The target is the dual-action ribosomal maturation protein DarP, from Gammaproteobacteria.

Target sequence: MSEHEDDQFEEYSGPSKSQVKREMHALQELGKRICELPKKQLKTLPLSATMIEAVAEWDRIKKNEAKRRHLQYVGRVMRSEDIEAVKLAIDKQDPSSEEYNRVLHQQEKWRDRLITEGKDALSEFCEQFEVSDIQHLRQLIRNAAKEHEEKLANPDAAQAKMGKSAARKLFLFIKTFYPS

Starting minibinder: GMSKDEQLERIYRELRPPGELREKFRRLMRKLERNGLLDDYDYEELRRFMKKWLRRHGFEPPDDD

This is the structural model for those sequences.
């Protein structure tokens, strides 16, 4: 596209050329942040099919100069996205966000209650959430409760298993009942 | 012995949930039944659970029987 088309719009009292550049740079920065998010987080964002394809292409580009050119394209695609919805979705997953921390704390509290409070906590959970596979949830709770008691009896051995623990599996299942 | 339906009806009458909680209390009973959770409780356990539920919602049920 020729540079003359951009110059034509400066004469009609629209946004200044400086304002357009700042807005474009902000869209490019947001777009770059989106391109660099983990794939799990990307699936939760309200992005158009065009933007999803642009993010996939970013992953395939190896050379820095090509990435810079692609980022300009990403910035243009971002003009058509629902920026406020996208920012809100990102903020919900930002570890520093008050909303993210509130939800995380609630989910951790459910995990701990299901482990230690038995059937009453399960009944309360099923009151609040629609659980279609209660037998799976019961198994996750049993495994996490067993692990919890083993940890109390032998803390050093339990610490070695933290990455794939039964408590983590229960937590991830609880998380599926929350909007992403 | 009493069926689970009879146990729930008796608990409902004895605990006397206030009007604002009446529909929530009945909804809870239906969810426990649908999820097969009533089988986890004997009568006294279920009654204690329902009393605890009412207290969490700001209502002190009648004195213990």
């Amino acid at each position: 596209m020729s540079e003359h088309e951009d110059d034509q719009f400066e004469e009609y009292s629209g946004p200044s050329k400086s304002q357009v550049k700042r807005e474009m740079h902000a869209l490019q920065e947001l777009g770059k942040r989106i391109c660099e998010l983990p794939k799990k987080q990307l699936k939760t964002l309200p992005l158009s099919a065009t933007m999803i394809e642009a993010v996939a292409e970013w992953d395939r580009i190896k050379k820095n100069e090509a990435k810079r050119r692609h980022l300009q394209y990403v910035g243009r695609v971002m003009r058509s996205e629902d920026i406020e919805a996208v920012k809100l979705a990102i903020d919900k997953q930002d570890p520093s966000s008050e909303e993210y921390n509130r939800v995380l704390h609630q989910q951790e509290k459910w995990r701990d209650r299901l482990i230690t409070e038995g059937k009453d906590a399960l009944s309360e959970f099923c009151e609040q959430f629609e659980v279609s596979d209660i037998q799976h949830l019961r198994q996750l709770i049993r495994n996490a409760a067993k692990e919890h008691e083993e940890k109390l009896a032998n803390p050093d051995a339990a610490q070695a298993k933290m990455g794939k623990s039964a408590a983590r599996k229960l937590f991830l299942f609880i998380k599926t009942f929350y909007p992403s | 012995g009493m069926s689970k339906d009879e146990q729930l009806e008796r608990i409902y009458r004895e605990l006397r949930p206030p009007g604002e909680l009446r529909e929530k209390f009945r909804r809870l009973m239906r969810k426990l039944e649908r999820n097969g959770l009533l089988d986890d409780y004997d009568y006294e356990e279920l009654r204690r659970f329902m009393k605890k539920w009412l207290r969490r919602h700001g209502f002190e049920p009648p004195d213990d029987d």

All structures and binding outcomes here are computed predictions, not measurements.

## Step 1: Positions 31 and 53

What does K31V+W53S do to the starting design? Predicted binding is much weaker. In the binder's second helix, K31 hydrogen-bonds to the backbone of target E127 and forms a salt bridge with target E130. From the third helix, W53 lies against E127 and hydrogen-bonds to it too. Valine and serine are probably too short to take over, and the variant has no reliable placement on DarP. The starting design remains the current lead.

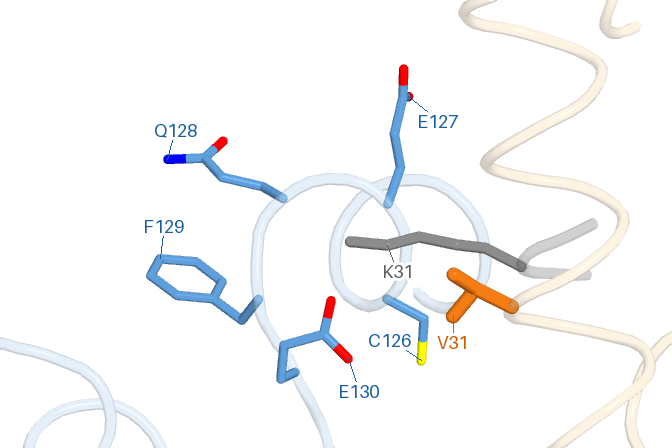
K31V, overlaid on the earlier pose, with the old side chain in gray, the new one in orange and target residues C126 through E130 in blue. These views use one predicted model apiece and draw its polar contacts as dashes; some don't hold up in repeat predictions, and the text doesn't count them.

## Step 2: Positions 31 and 41

How does K31E+Y41W fare? It brings a large predicted loss. The binder's loop residue Y41 rests on target K119 and hydrogen-bonds to its backbone, as well as to target D120 and S123. Tryptophan is bulkier and lacks the hydroxyl, while glutamate at 31 would face the like charge of target E130. Either could explain why no convincing complex emerges.

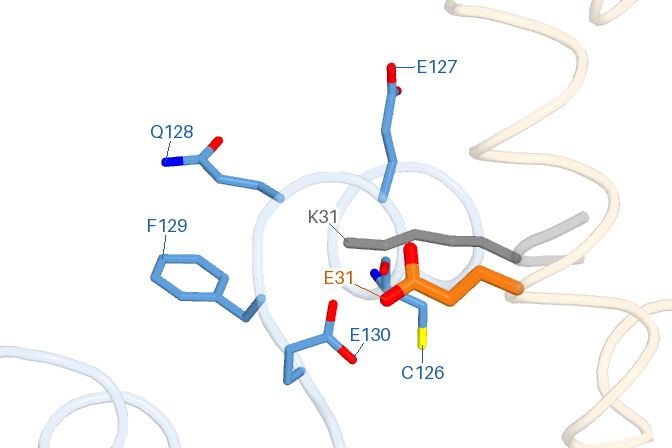
K31E, overlaid on the earlier pose, near target E127 and E130.

## Step 3: Positions 28 and 34

What about L28F+R34F, both in the second helix? Predicted binding is about the same. F28 keeps the leucine's contact with target E127 and also reaches target S123, though binder W53 stops packing against E127. R34 only grazes target E130, and F34 finds no lasting partner. There seems to be room for the rings but no net benefit, so they are not kept.

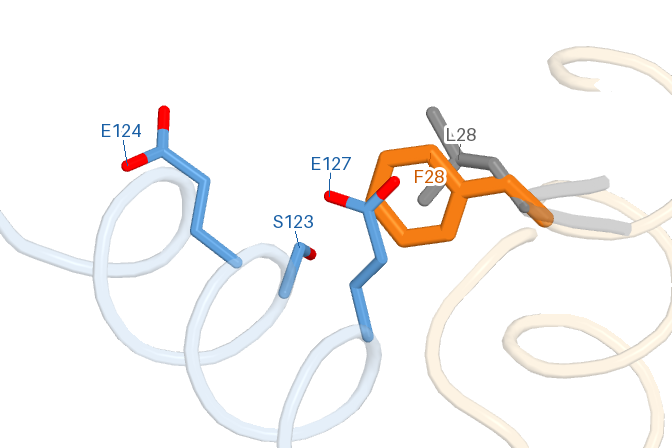
L28F beside target S123, E124 and E127.

## Step 4: Positions 28 and 32

How does the same helix respond to L28N+L32A? The predicted effect is strongly negative. In the current lead, L28 sits against target E127 and L32 against target S123. A polar asparagine and a small alanine offer much less hydrophobic surface, which may loosen the interface or the binder's own fold. How this variant would dock is uncertain.

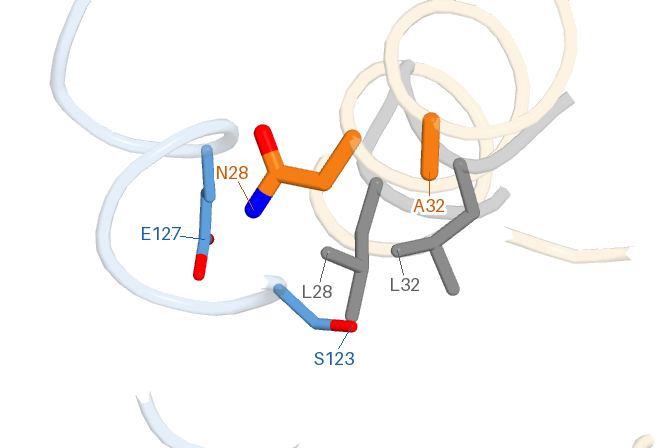
L28N+L32A, overlaid on the earlier pose, with target S123 and E127.

## Step 5: Positions 37 and 38

What happens with L37I+L38A, in the loop after the second helix? The result is a predicted gain, and this becomes the current lead. L37 nestles against a hydrophobic patch formed by target L122, C126 and I134. Isoleucine, also nonpolar but branched closer to the backbone, keeps L122 and I134. Position 38 has no steady hold on the target before or after.

The contacts do not explain the gain: binder K31 even loses its packing on target E127, and binder R56 comes near the like charge of target R113. Both replacements carry forward, with neither singled out for credit.

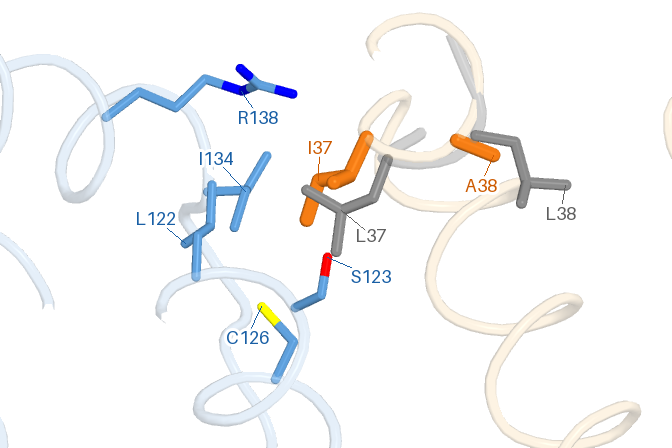
L37I+L38A with target L122, C126 and I134.

## Step 6: Positions 41 and 56

Where does Y41E+R56G take the new lead? It is expected to hurt badly. E41 keeps none of the tyrosine's contacts with target K119, D120 and S123, perhaps partly because D120 repels it. In the third helix, glycine gives up R56's salt bridge to target E124 and may make the helix less stable. The binder adopts a different pose, with its G56 backbone hydrogen-bonded to target K175.

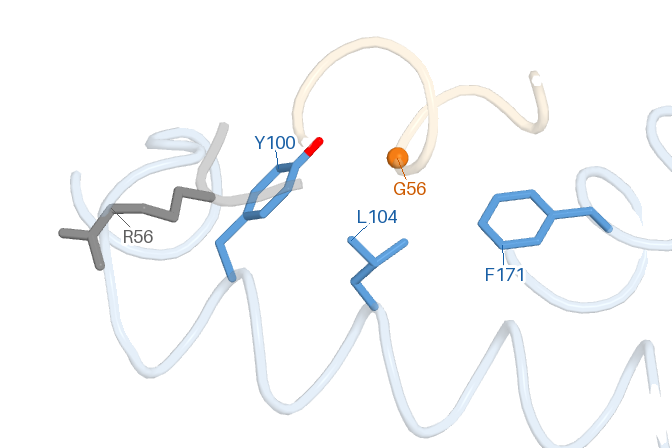
R56G, with the old binder overlaid on the new pose, near target Y100, L104 and F171.

## Step 7: Positions 28 and 37

What comes of L28N+I37Y? Predicted binding is far weaker, with no dependable docking arrangement. Tyrosine may be too large for the spot where I37 meets target L122 and I134. However, L28N again removes the leucine that rests on target E127, so the loss cannot be pinned on the tyrosine.

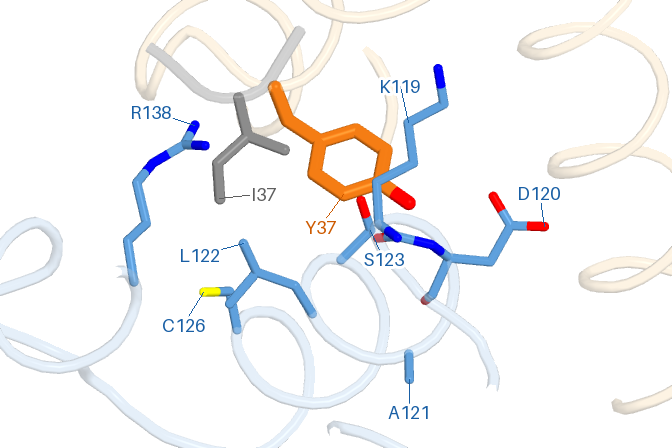
I37Y, overlaid on the earlier pose, among target L122, S123, C126 and R138.

## Step 8: Positions 36 and 40

How does the loop take G36M+D40Y? The predicted loss is large. The current lead holds target R138 through a backbone hydrogen bond from G36 and a salt bridge from D40, whose backbone also bonds to target K119. Tyrosine removes the negative charge, and methionine may resist a backbone shape that comes easily to glycine. The variant's position is too uncertain to check either idea.

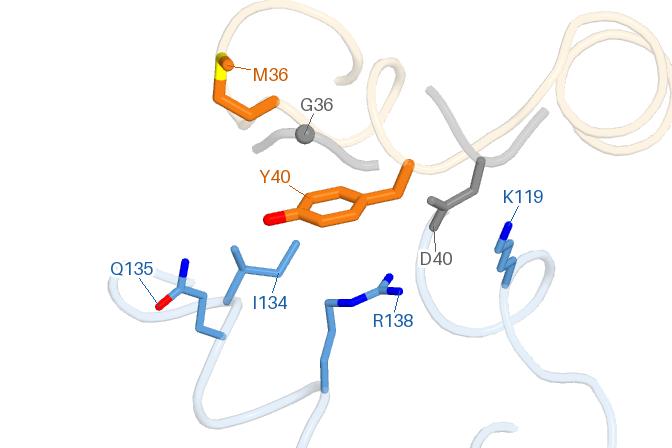
G36M+D40Y with target K119, I134, Q135 and R138.

## Step 9: Positions 40 and 52

And D40W+K52V? The predicted effect is sharply negative. W40 keeps the backbone hydrogen bond to target K119 and spreads across target K119, L122 and R138, but cannot form the salt bridge to R138. In the third helix, valine drops K52's salt bridge to target D120. The binder shifts, and its I37 leaves target I134. The added packing apparently does not make up for these losses.

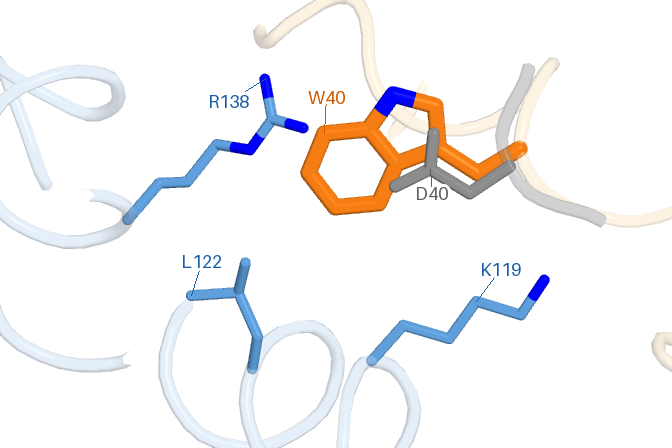
D40W against target K119, L122 and R138.

## Step 10: Positions 37 and 40

What do the conservative replacements I37V+D40N produce? They give a large predicted loss. Valine offers the target's hydrophobic patch one carbon less, and asparagine keeps aspartate's shape without the charge that pairs with target R138. No clear bound arrangement results. Every variant that neutralizes D40 fares poorly, suggesting that its charge matters, although each carries a second replacement.

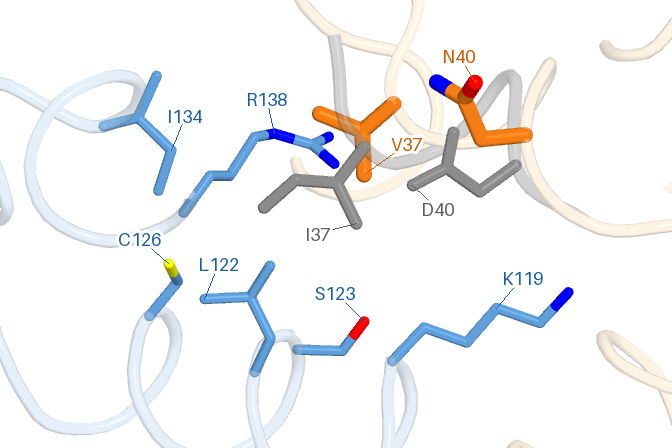
I37V+D40N, overlaid on the earlier pose, with target K119, L122, I134 and R138.

## Step 11: Positions 52 and 57

What is the effect of K52R+H57K in the third helix? Predicted binding is much weaker, and the binder cannot be placed reliably. K52 pairs with target D120 but also lies near the positive target R113, while H57 only brushes target E127. A bulkier arginine might sit poorly near R113, but the contacts do not readily explain so large a loss.

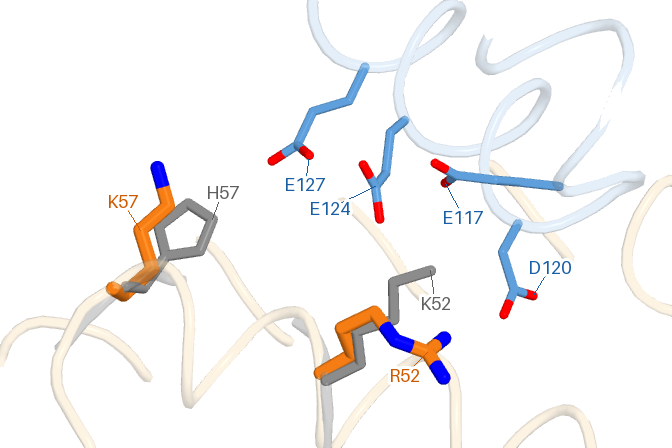
K52R+H57K, overlaid on the earlier pose, with target E117, D120, E124 and E127.

## Step 12: Positions 28 and 49

How does the double alanine replacement L28A+F49A turn out? It is expected to hurt a great deal. From the third helix, F49 lays its ring across target D120, S123 and E124, while L28 covers target E127. Trimming both to methyl groups probably hollows out the middle of the interface, and no trustworthy pose remains.

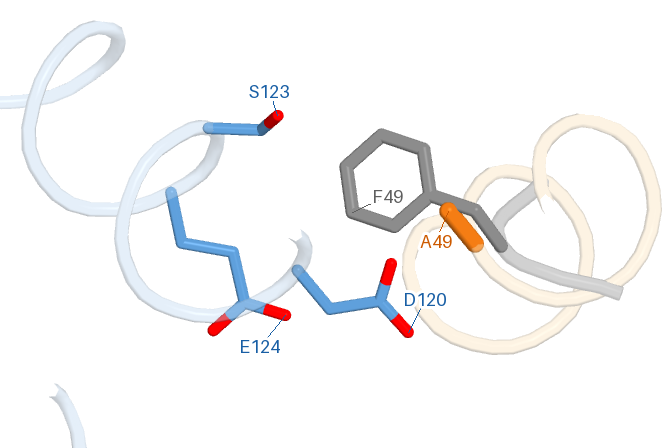
F49A, overlaid on the earlier pose, facing target D120, S123 and E124.

## Step 13: Positions 45 and 49

What if the third helix carries E45F+F49L? The predicted effect is strongly negative, leaving the binding mode unresolved. E45 packs against target K119 and forms a salt bridge with it, a pairing that phenylalanine cannot supply. Leucine keeps position 49 hydrophobic but may cover the target helix less well than a flat ring. Either replacement could be responsible.

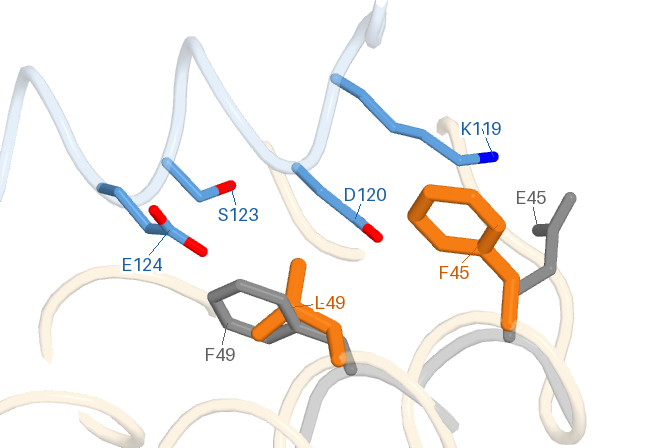
E45F+F49L, overlaid on the earlier pose, with target K119, D120, S123 and E124.

## Step 14: Positions 26 and 35

What follows from R26E+N35L in the second helix? Predicted binding is stronger, and the variant becomes the current lead. The polar N35 touches target I134, whereas leucine settles on target C126, plausibly a better chemical match for this hydrophobic patch. Position 26 makes no steady target contact with either charge, but could contribute through the binder's stability or net charge.

Elsewhere, binder F49 stops packing on target E124, as does binder W53 on target E127. Both replacements carry forward alongside L37I+L38A.

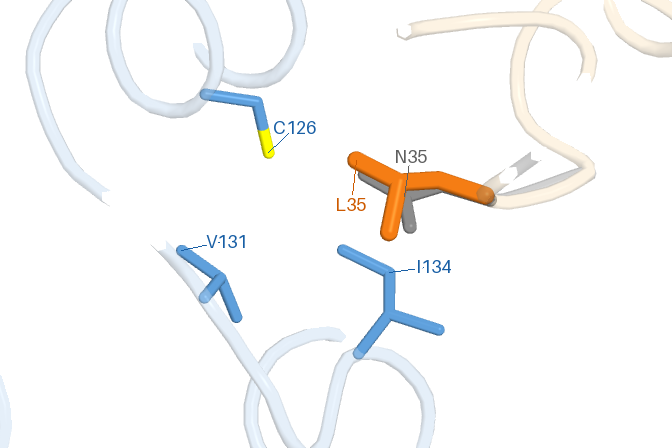
N35L with target C126, V131 and I134.

## Step 15: Positions 12 and 39

How does Y12L+D39E compare? Predicted binding is essentially unchanged. Neither position 12 in the first helix nor position 39 in the loop engages the target steadily, before or after. Binder F49 and W53 regain their packing on target E124 and E127, respectively, with no evident benefit. The current lead stays.

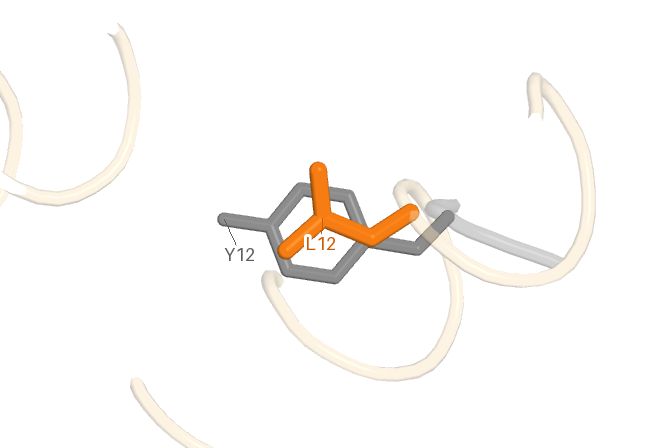
Y12L, with no target residue close enough to be drawn.

## Step 16: Positions 37 and 57

What does I37R+H57F bring? The outcome is a large predicted loss, with no well-defined complex. In the current lead, I37 touches target L122, C126 and I134. Arginine would push a long, charged side chain into that nonpolar patch, near the positive target R138. This seems the likelier cause, since H57 only skims target E127, but H57F is not tested alone.

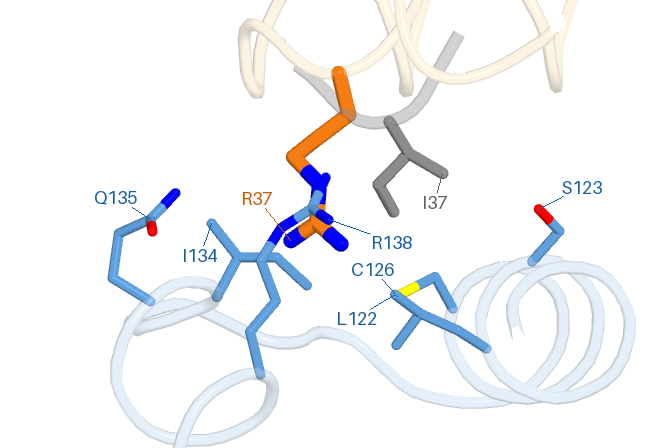
I37R, overlaid on the earlier pose, among target L122, C126, I134 and R138.

## Step 17: Positions 49 and 56

How does the third helix handle F49Y+R56N? The predicted effect is roughly neutral, and the current lead is retained. Y49 covers target D120 and S123 just as phenylalanine does. N56 gives up the arginine's packing on target E124 and its salt bridge, which in this lead goes to target E127. R56 therefore looks dispensable unless the tyrosine compensates, hinting that the loss in step 6 owes more to Y41E or to placing glycine in a helix.

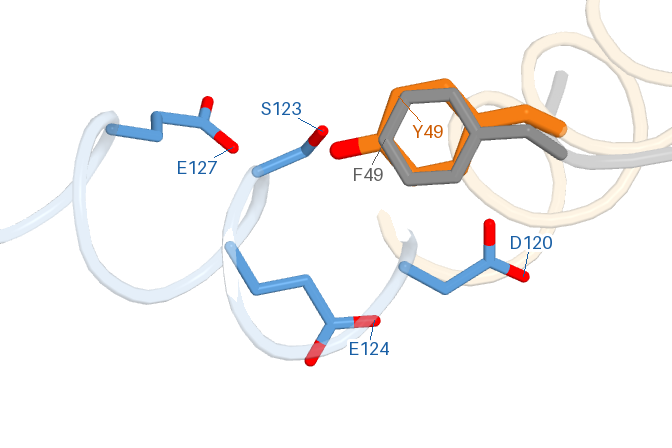
F49Y beside target D120, S123, E124 and E127.

## What DarP wants from a binder

The best design overall is the lead from step 14, which carries R26E+N35L+L37I+L38A. Its predicted binding is far stronger than the starting design's, and its interface is modelled with confidence.

Final sequence: GMSKDEQLERIYRELRPPGELREKFERLMRKLERLGIADDYDYEELRRFMKKWLRRHGFEPPDDD

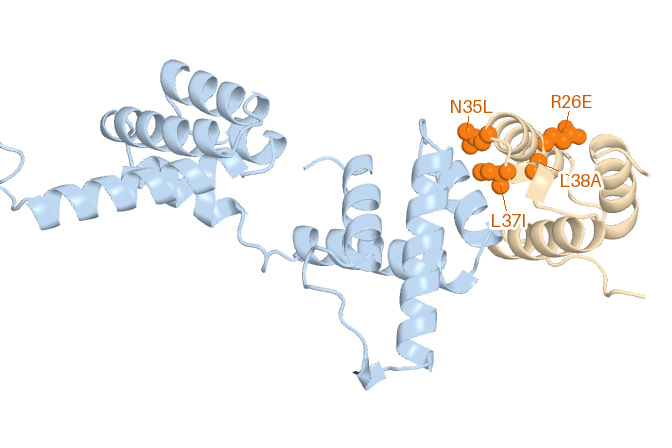
The final complex, with the target in pale blue, the binder in pale orange and the side chains that differ from the start as orange spheres.

The predictions favor a binder that covers the target helix from K119 to E127 and reaches across to I134 and R138. The target's hydrophobic patch of L122, C126 and I134 suits medium-sized aliphatic side chains, here binder L35 and I37. Along the helix, the favored pattern is sizeable hydrophobic residues at binder positions 28 and 32 and an aromatic ring at 49. Binder Y41 hydrogen-bonds to target K119, D120 and S123, and binder W53 to target E127.

Around this center, the predictions favor complementary charges: binder D40 and E45 opposite target R138 and K119, binder K31 opposite target E130, and binder K52 opposite target D120 and E124. Glycine at binder position 36 lends its backbone to target R138. Binder positions 12, 34, 39 and 56 appear more forgiving.

Because the replacements come in pairs, single-position lessons are inferences. Still, the predictions argue against shrinking the central hydrophobic side chains, removing the charges at binder positions 31, 40, 45 and 52, replacing Y41, or putting a bulky or charged residue at 37.